# Fitting a nanobody to DsrE

How do you grip a surface that water already suits? This site on DsrE, a sulfur reduction protein from Lactobacillales, is rich in aspartate and glutamine, with a few greasy side chains among them. A binder has to displace water from those polar groups and offer something at least as attractive in return.

The target sequence: MNTIFHIDDPRQWPTVRSNLQHMSDWLHHQKMSGQIILLINGEAVSQAVKNATIDLQAVIDQGVQVAVCHHSMTQRGITRPELQPGLTVVPSGVVELALRQHAGFAYIKP

The starting nanobody: QVQLQESGGGLVQPGGSLRLSCAASGFTFSDYLMSWVRQAPGEGREWVSDIGPYRGRTFYADSVKGRFTIARDNVKNTLYLLMDSLKSDDTAVYYCARSVGFGYGASDSDYDHWGQGTQVTVSS

The two are predicted to dock like this:
Amino acid sequence: MNTIFHIDDPRQWPTVRSNLQHMSDWLHHQKMSGQIILLINGEAVSQAVKNATIDLQAVIDQGVQVAVCHHSMTQRGITRPELQPGLTVVPSGVVELALRQHAGFAYIKP
Amino acid sequence: QVQLQESGGGLVQPGGSLRLSCAASGFTFSDYLMSWVRQAPGEGREWVSDIGPYRGRTFYADSVKGRFTIARDNVKNTLYLLMDSLKSDDTAVYYCARSVGFGYGASDSDYDHWGQGTQVTVSS
Repeated sequence: MNTIFHIDDPRQWPTVRSNLQHMSDWLHHQKMSGQIILLINGEAVSQAVKNATIDLQAVIDQGVQVAVCHHSMTQRGITRPELQPGLTVVPSGVVELALRQHAGFAYIKP
Repeated sequence: QVQLQESGGGLVQPGGSLRLSCAASGFTFSDYLMSWVRQAPGEGREWVSDIGPYRGRTFYADSVKGRFTIARDNVKNTLYLLMDSLKSDDTAVYYCARSVGFGYGASDSDYDHWGQGTQVTVSS
């Protein structure tokens, strides 16, 4: 079961972290295969940088692939070297969301 | 080129122990979730364990919990599986795999690279 989670508002980080943990735990307990992707765009990209309070490395350790919208980074003057390690940069967050849903991913936004 | 090479398999008696190693090259090993997956003769692949790249979070299949320990050395680019209290049901080829997501079900879509495998045989 493949799921893409979406965050574009930094105020939603606690909810998104909780939802990612619940999905990871549930797939383990059910012995189900699946990719979990977190797509970050909009103002939420401010927490993808190295000095942010959100620990994306802990998110990746849960088996989550983390993708950041390049367009949202550019709008905020954020460059790839400033990002926390292990993140994927995609050209457009909304296009990535659409492509994944077209590929059969469930879509979840808080 | 991504390469994964397992070693440390062999013949062991029930109750014995083995340590498997997986040497990784051609990618930034320290950034990837890594998994052990096994395949017994005539059966499908069975996920064994995962370890996260940054915070050391581990997951184990119920069949191996308490007996197997997954570990990684990001300086040596090596993944380990310490297997204790081995049973005949643990007889399998053990694969090291690089995860693209949840490595839980041992599906090809969960891993983008696999090692060649190492044989573990538990027999009296």

Every structure and binding effect here is predicted from computer models, not measured. Residues are numbered sequentially along each chain, not by an antibody scheme, and CDR1 to CDR3 are the nanobody's binding loops. Each candidate makes one or more swaps in the parent, the best design so far.

1. P53N brings a steep decline from the parent in predicted affinity. The binder's Pro53, in CDR2, rests against target Asp61, and with asparagine there the model finds no convincing binding mode. Proline restricts the backbone, so it may be holding the loop in a useful shape. The starting design remains the parent.

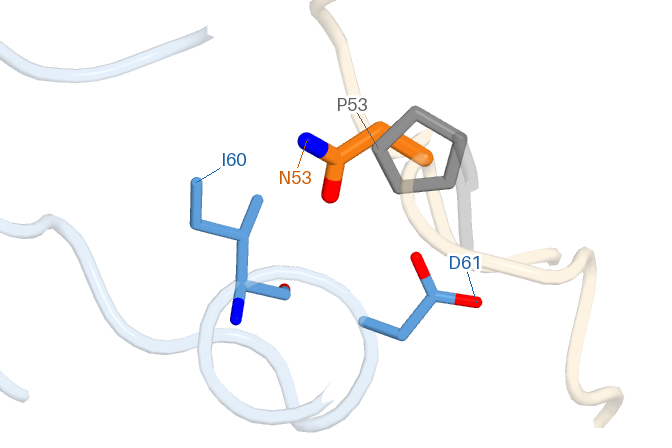
P53N overlaid on the parent's pose, with the old side chain in gray, the new one in orange, and target Ile60 and Asp61 in blue. Throughout, dashed lines are the polar contacts of just the one model drawn; a bond that most other predictions lack is treated as absent in the text.

2. For Y104P, the predicted binding call is much improved relative to the parent. Tyr104 in the binder's CDR3 lies against target His28, while the proline touches both His28 and Lys31. Target Gln62 also trades a contact with binder Arg57 for one with Phe102. A plausible reading is that the compact, rigid ring shapes CDR3 to fit the end of the target helix. This candidate becomes the parent.

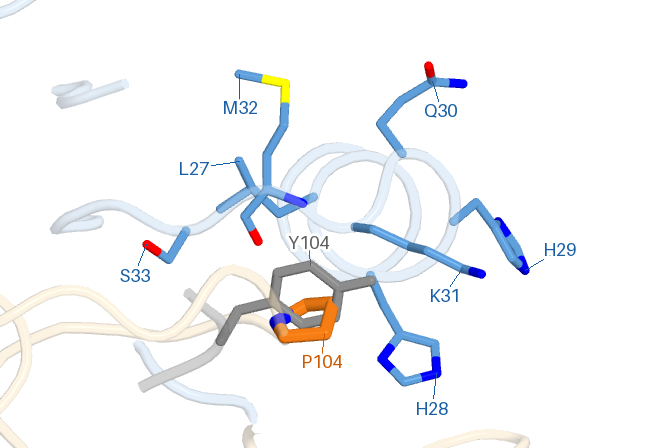
Y104P beside the target stretch from Leu27 to Ser33.

3. With Y54G/S99R, modelled binding comes out far weaker than for the parent. Binder Tyr54, in CDR2, covers target Gln57, Ile60 and Pro85 and makes a backbone hydrogen bond to Asp61, while Ser99 in CDR3 has no regular partner. The candidate does not dock reliably. Losing the ring and loosening the loop could explain that, but the new arginine may share the blame. Both swaps are dropped.

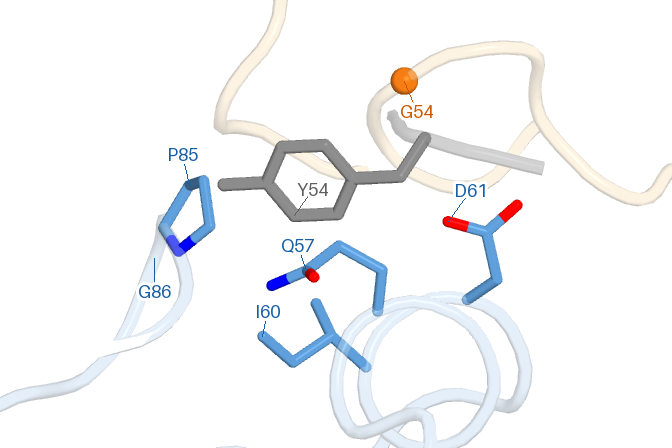
Y54G overlaid on the parent's pose, near target Gln57, Ile60, Asp61 and Pro85.

4. The predicted outcome for Y54F/R57S, set against the parent, is a large loss. Phenylalanine keeps the ring of binder Tyr54 and removes only its hydroxyl. Serine greatly shortens Arg57, another CDR2 residue, which leans on target Asp61 and hydrogen-bonds to it through the backbone. No trustworthy complex emerges, and the pairing hides which change does the harm.

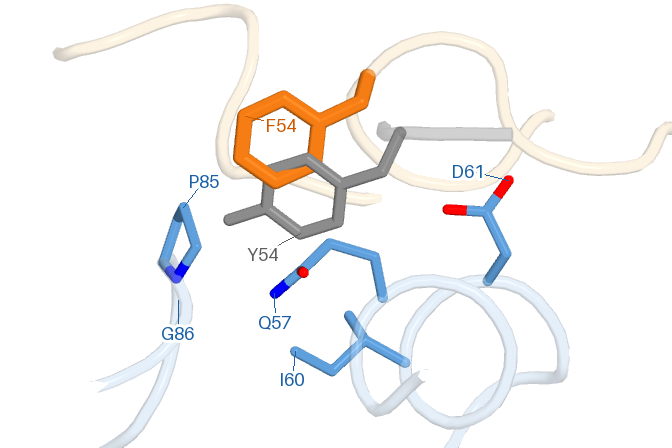
Y54F placed on the parent's pose, with target Gln57, Ile60, Asp61 and Pro85.

5. F102V shows no real departure from the parent in predicted affinity. In CDR3, Phe102 touches target Ser24, Gln62 and Gly63. Valine exchanges Gln62 for the hydrophobic Leu27 and Ile36, and keeps the backbone-to-backbone hydrogen bond with target Gly34. Elsewhere, binder Trp47 leaves target His28, and binder Gly105 loses its backbone bond to target Ser33. The gains and losses may simply cancel, and the parent stays.

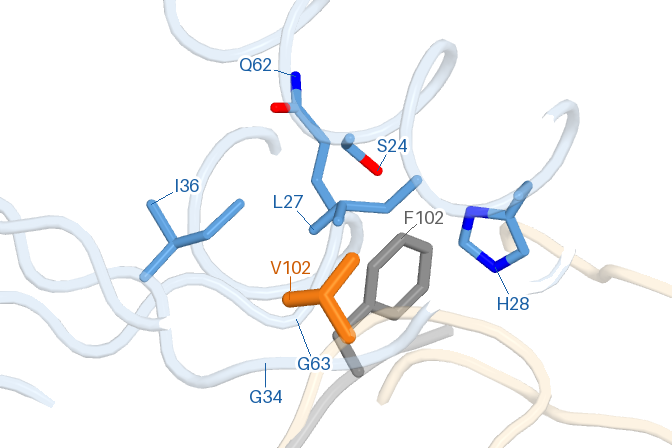
F102V among target Ser24, Leu27, Gly34, Ile36, Gln62 and Gly63.

6. For V100P/P104F, the computed call is weakened binding relative to the parent. Val100 in CDR3 makes a backbone hydrogen bond to target Gln65, whereas proline, which lacks a backbone NH, makes no lasting contact. Binder Phe104 spreads across target Leu27, His28, Ile36, Gln62 and Gly63, and the nanobody shifts, gaining a salt bridge from its Arg57 to target Asp25. New contacts need not mean a better fit, though neither swap can be blamed alone.

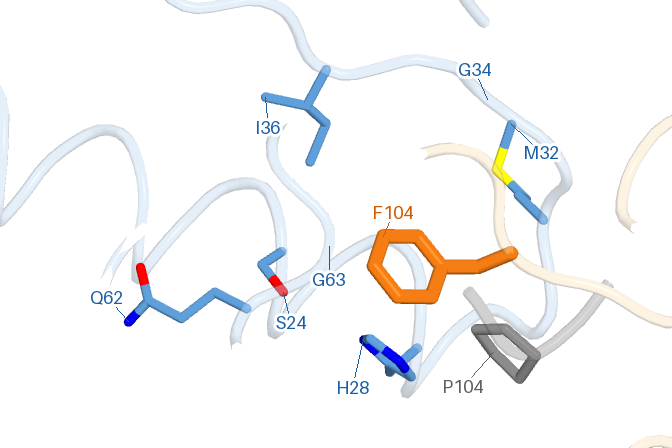
P104F with the parent overlaid on the new pose, near target His28, Ile36, Gln62 and Gly63.

7. With R55E/R57D, predicted binding comes out much weaker than for the parent. Binder Arg55 forms a salt bridge with target Asp55, and both CDR2 arginines contact target Asp61. The swaps put two negative charges opposite those aspartates, and the model cannot place the nanobody with confidence. Charge repulsion is the likely cause.

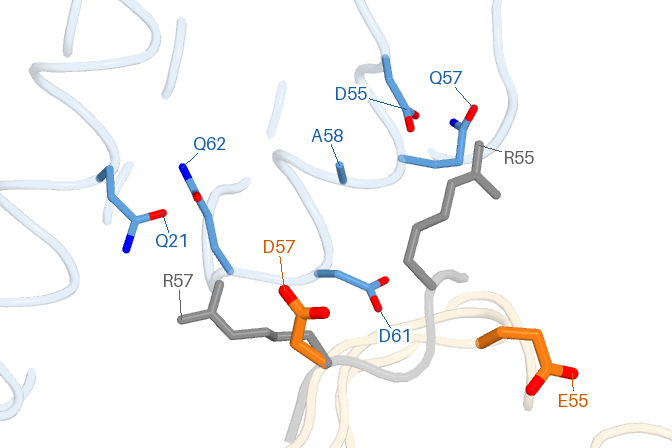
R55E/R57D overlaid on the parent's pose, facing target Asp55, Gln57, Ala58 and Asp61.

8. The modelled outcome for L33F, compared with the parent, is a loss. Leu33 in the binder's CDR1 only grazes target Ile60, Asp61 and Gly63, and phenylalanine presses against the last two. However, binder Pro53 loses target Ile60, binder Tyr54 loses target Pro85, and binder Asp110 gives up its hydrogen bond to target Ser33. The larger ring may nudge the other loops out of place.

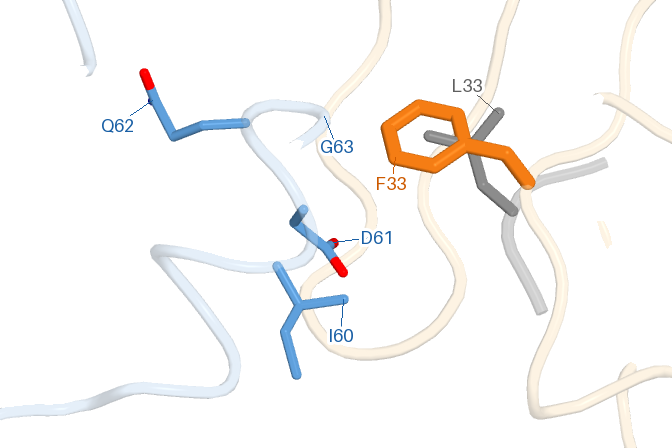
L33F next to target Ile60, Asp61, Gln62 and Gly63.

9. G52N gives a sharp decline from the parent in computed affinity. Gly52 in CDR2 hardly reaches target Asp61, while asparagine sits against it and hydrogen-bonds to its backbone. Binder Tyr54 also gains contact with Asp61, but binder Pro53, Tyr54 and Arg55 lose their packing against target Ile60, Pro85 and Gln57, respectively. These changes do not readily explain so large a drop.

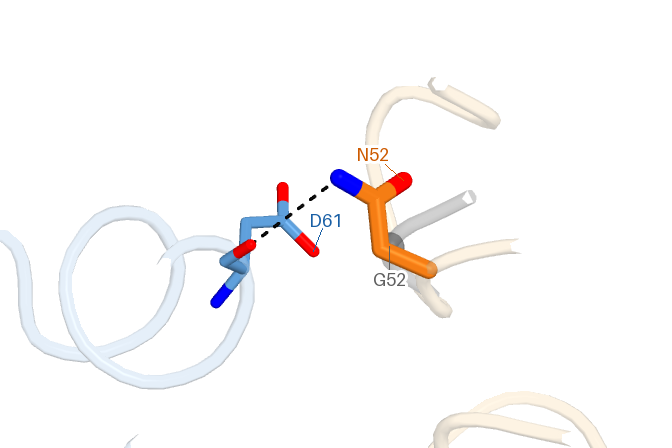
G52N beside target Asp61.

10. For Y54R/P104S, the predicted call is greatly weakened binding relative to the parent. The binder loses the aromatic ring that covers target Gln57, Ile60 and Pro85, along with the proline that meets target His28 and Lys31. No dependable pose results. Both replacements are more flexible than the originals, and either could be responsible.

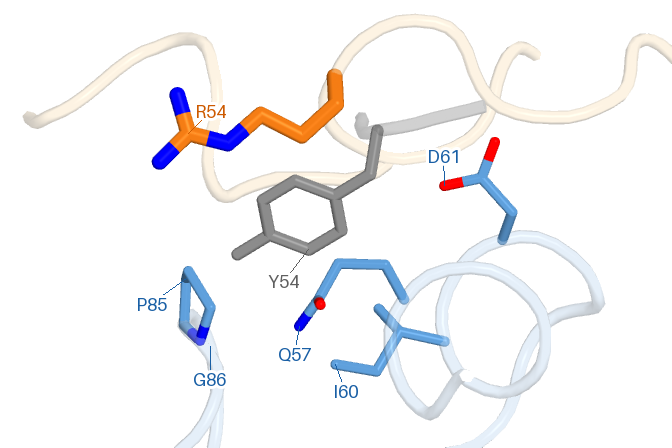
Y54R placed on the parent's pose, near target Gln57, Ile60, Asp61 and Pro85.

11. With G52R/V100Y, computed binding comes out far weaker than for the parent. Binder Gly52 sits just within reach of target Asp61, and binder Val100 bonds through its backbone to target Gln65. Both swaps add considerable bulk, so crowding at one site or the other is possible, but there is no reliable complex in which to check.

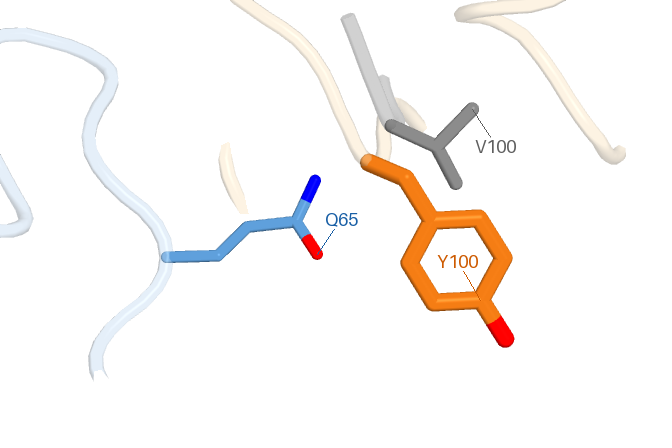
V100Y overlaid on the parent's pose, beside target Gln65.

12. The expected outcome for R55N, against the parent, is a heavy loss. Asparagine at this CDR2 position keeps the backbone bond and packing with target Asp61, but loses the salt bridge to target Asp55 and the contacts with Gln57 and Ala58. In CDR3, Pro104 gains target Met32 and Gly105 lets go of target Ser33. This single swap suggests that arginine's charge and reach matter here, since even a neutral replacement is costly.

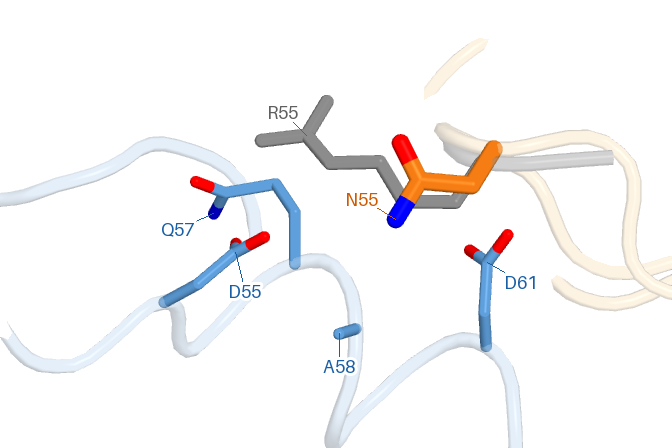
R55N facing target Asp55, Gln57, Ala58 and Asp61.

13. R57T/F102Y leaves predicted affinity about level with the parent. Binder Thr57 keeps the backbone bond to target Asp61 and adds another hydrogen bond to it. Binder Tyr102 lies on target Gly34 and Gln35 but lacks the earlier backbone bond to Gly34. A salt bridge appears between binder Glu46 and target Lys31, while CDR2 loses some packing on target Ile60 and Pro85. The trade looks even, and neither swap is kept.

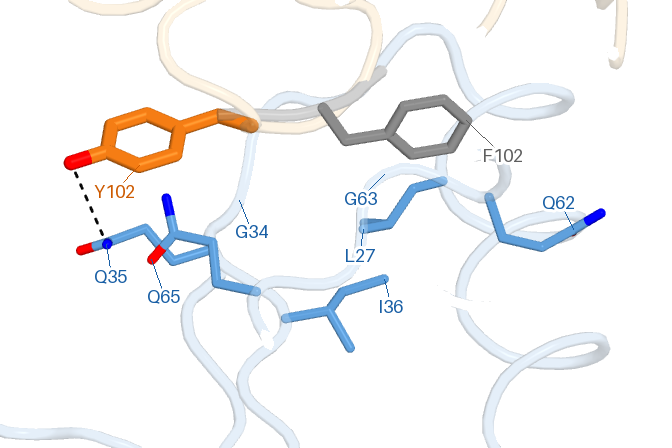
F102Y near target Gly34, Gln35, Gln62 and Gly63.

14. For Y54R/G105D, the modelled call is severely weakened binding relative to the parent. Arginine again replaces the binder ring that covers target Ile60 and Pro85. Aspartate replaces Gly105 in CDR3, whose backbone bonds to target Ser33 and may need glycine's freedom to do so. The model settles on no credible arrangement, and the two effects cannot be separated.

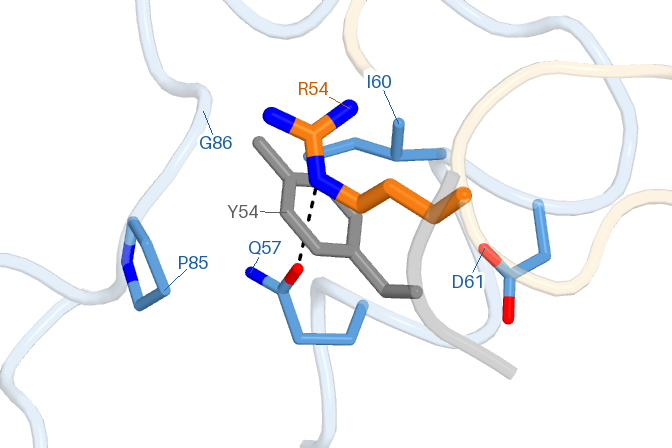
Y54R with target Gln57, Ile60, Asp61, Pro85 and Gly86.

15. With F59Q/F102V, predicted binding comes out stronger than for the parent. In CDR2, Phe59 touches target Gln62, whereas glutamine meets target His28 and hydrogen-bonds to it. Binder Val102 again reaches target Leu27 and Ile36 while keeping its bond to Gly34. Because F102V alone was neutral, the gain points to Gln59, by itself or together with valine. It may compensate for binder Trp47, which again leaves target His28. Both swaps pass into the new parent.

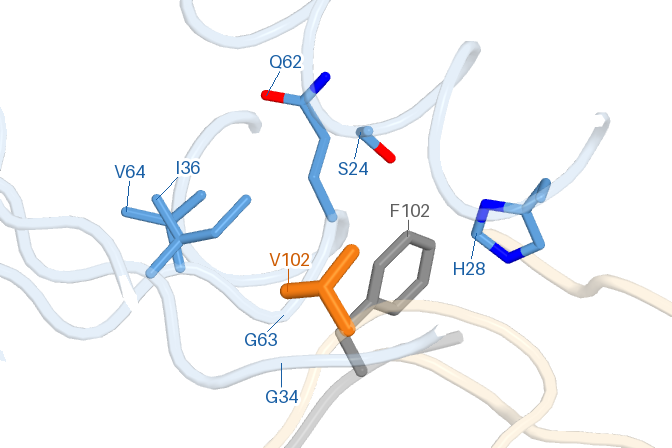
F102V among target Ser24, His28, Gly34, Ile36 and Gly63.

16. The predicted outcome for G52R/D110L, compared with that new parent, is a gain. Where glycine scarcely reached, binder Arg52 lies against target Asp61 and hydrogen-bonds to its backbone. In CDR3, Leu110 trades aspartate's hydrogen bond to target Ser33 for packing on Ser33 and Gly34. Binder Asp31 and Val100 gain packing on target Gly86 and Gln65, respectively, though CDR2 sheds a few contacts. Asparagine at position 52 made the same hydrogen bond and fared badly, so positive charge may be the difference. Still, arginine also fared badly alongside V100Y, and neither swap can take sole credit. Both are kept.

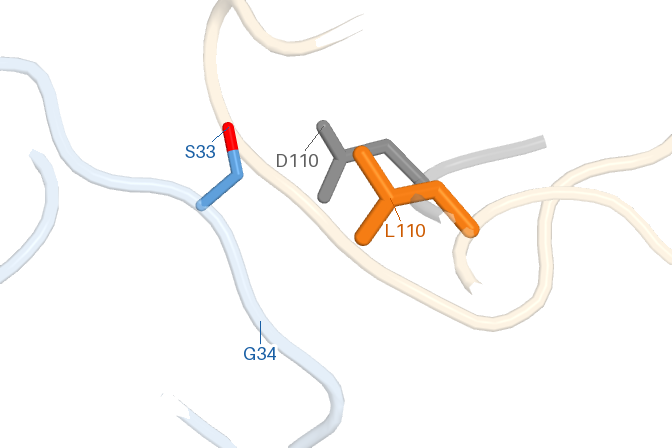
D110L beside target Ser33 and Gly34.

The best design overall is candidate 16, which carries G52R/F59Q/F102V/Y104P/D110L. It is predicted to bind far better than the start, and its interface is modelled with confidence.

Its sequence: QVQLQESGGGLVQPGGSLRLSCAASGFTFSDYLMSWVRQAPGEGREWVSDIRPYRGRTQYADSVKGRFTIARDNVKNTLYLLMDSLKSDDTAVYYCARSVGVGPGASDSLYDHWGQGTQVTVSS

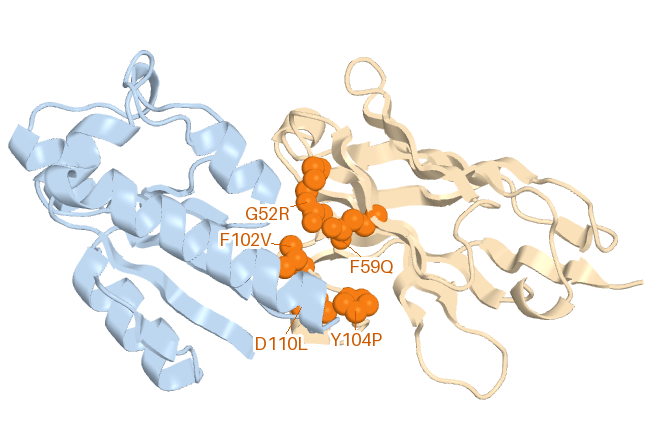
The final complex, with the target in pale blue, the binder in pale orange and the side chains that differ from the start as orange spheres.

So what does DsrE want? On its acidic helix, the predictions favor a positively charged CDR2, with binder Arg55 reaching to nearby target Asp55 and the loop backbone bonding to target Asp61. They also favor keeping binder Pro53 and probably Tyr54, although the tyrosine was only ever changed alongside another residue.

Along target Lys31 to Gln35, the predictions favor a CDR3 that makes backbone hydrogen bonds and packs with compact side chains. Binder Pro104 has the clearest support, position 102 accepts valine or an aromatic ring, and Val100 and Gly105 supply backbone bonds to target Gln65 and Ser33. Binder Gln59, Arg52 and Leu110 are favored only in the combinations tested, and Gln59 is not among the final design's contacts.

The changes to avoid, by these predictions, are acidic residues facing the target's aspartates, asparagine at binder positions 52, 53 or 55, and a bulky ring at binder position 33.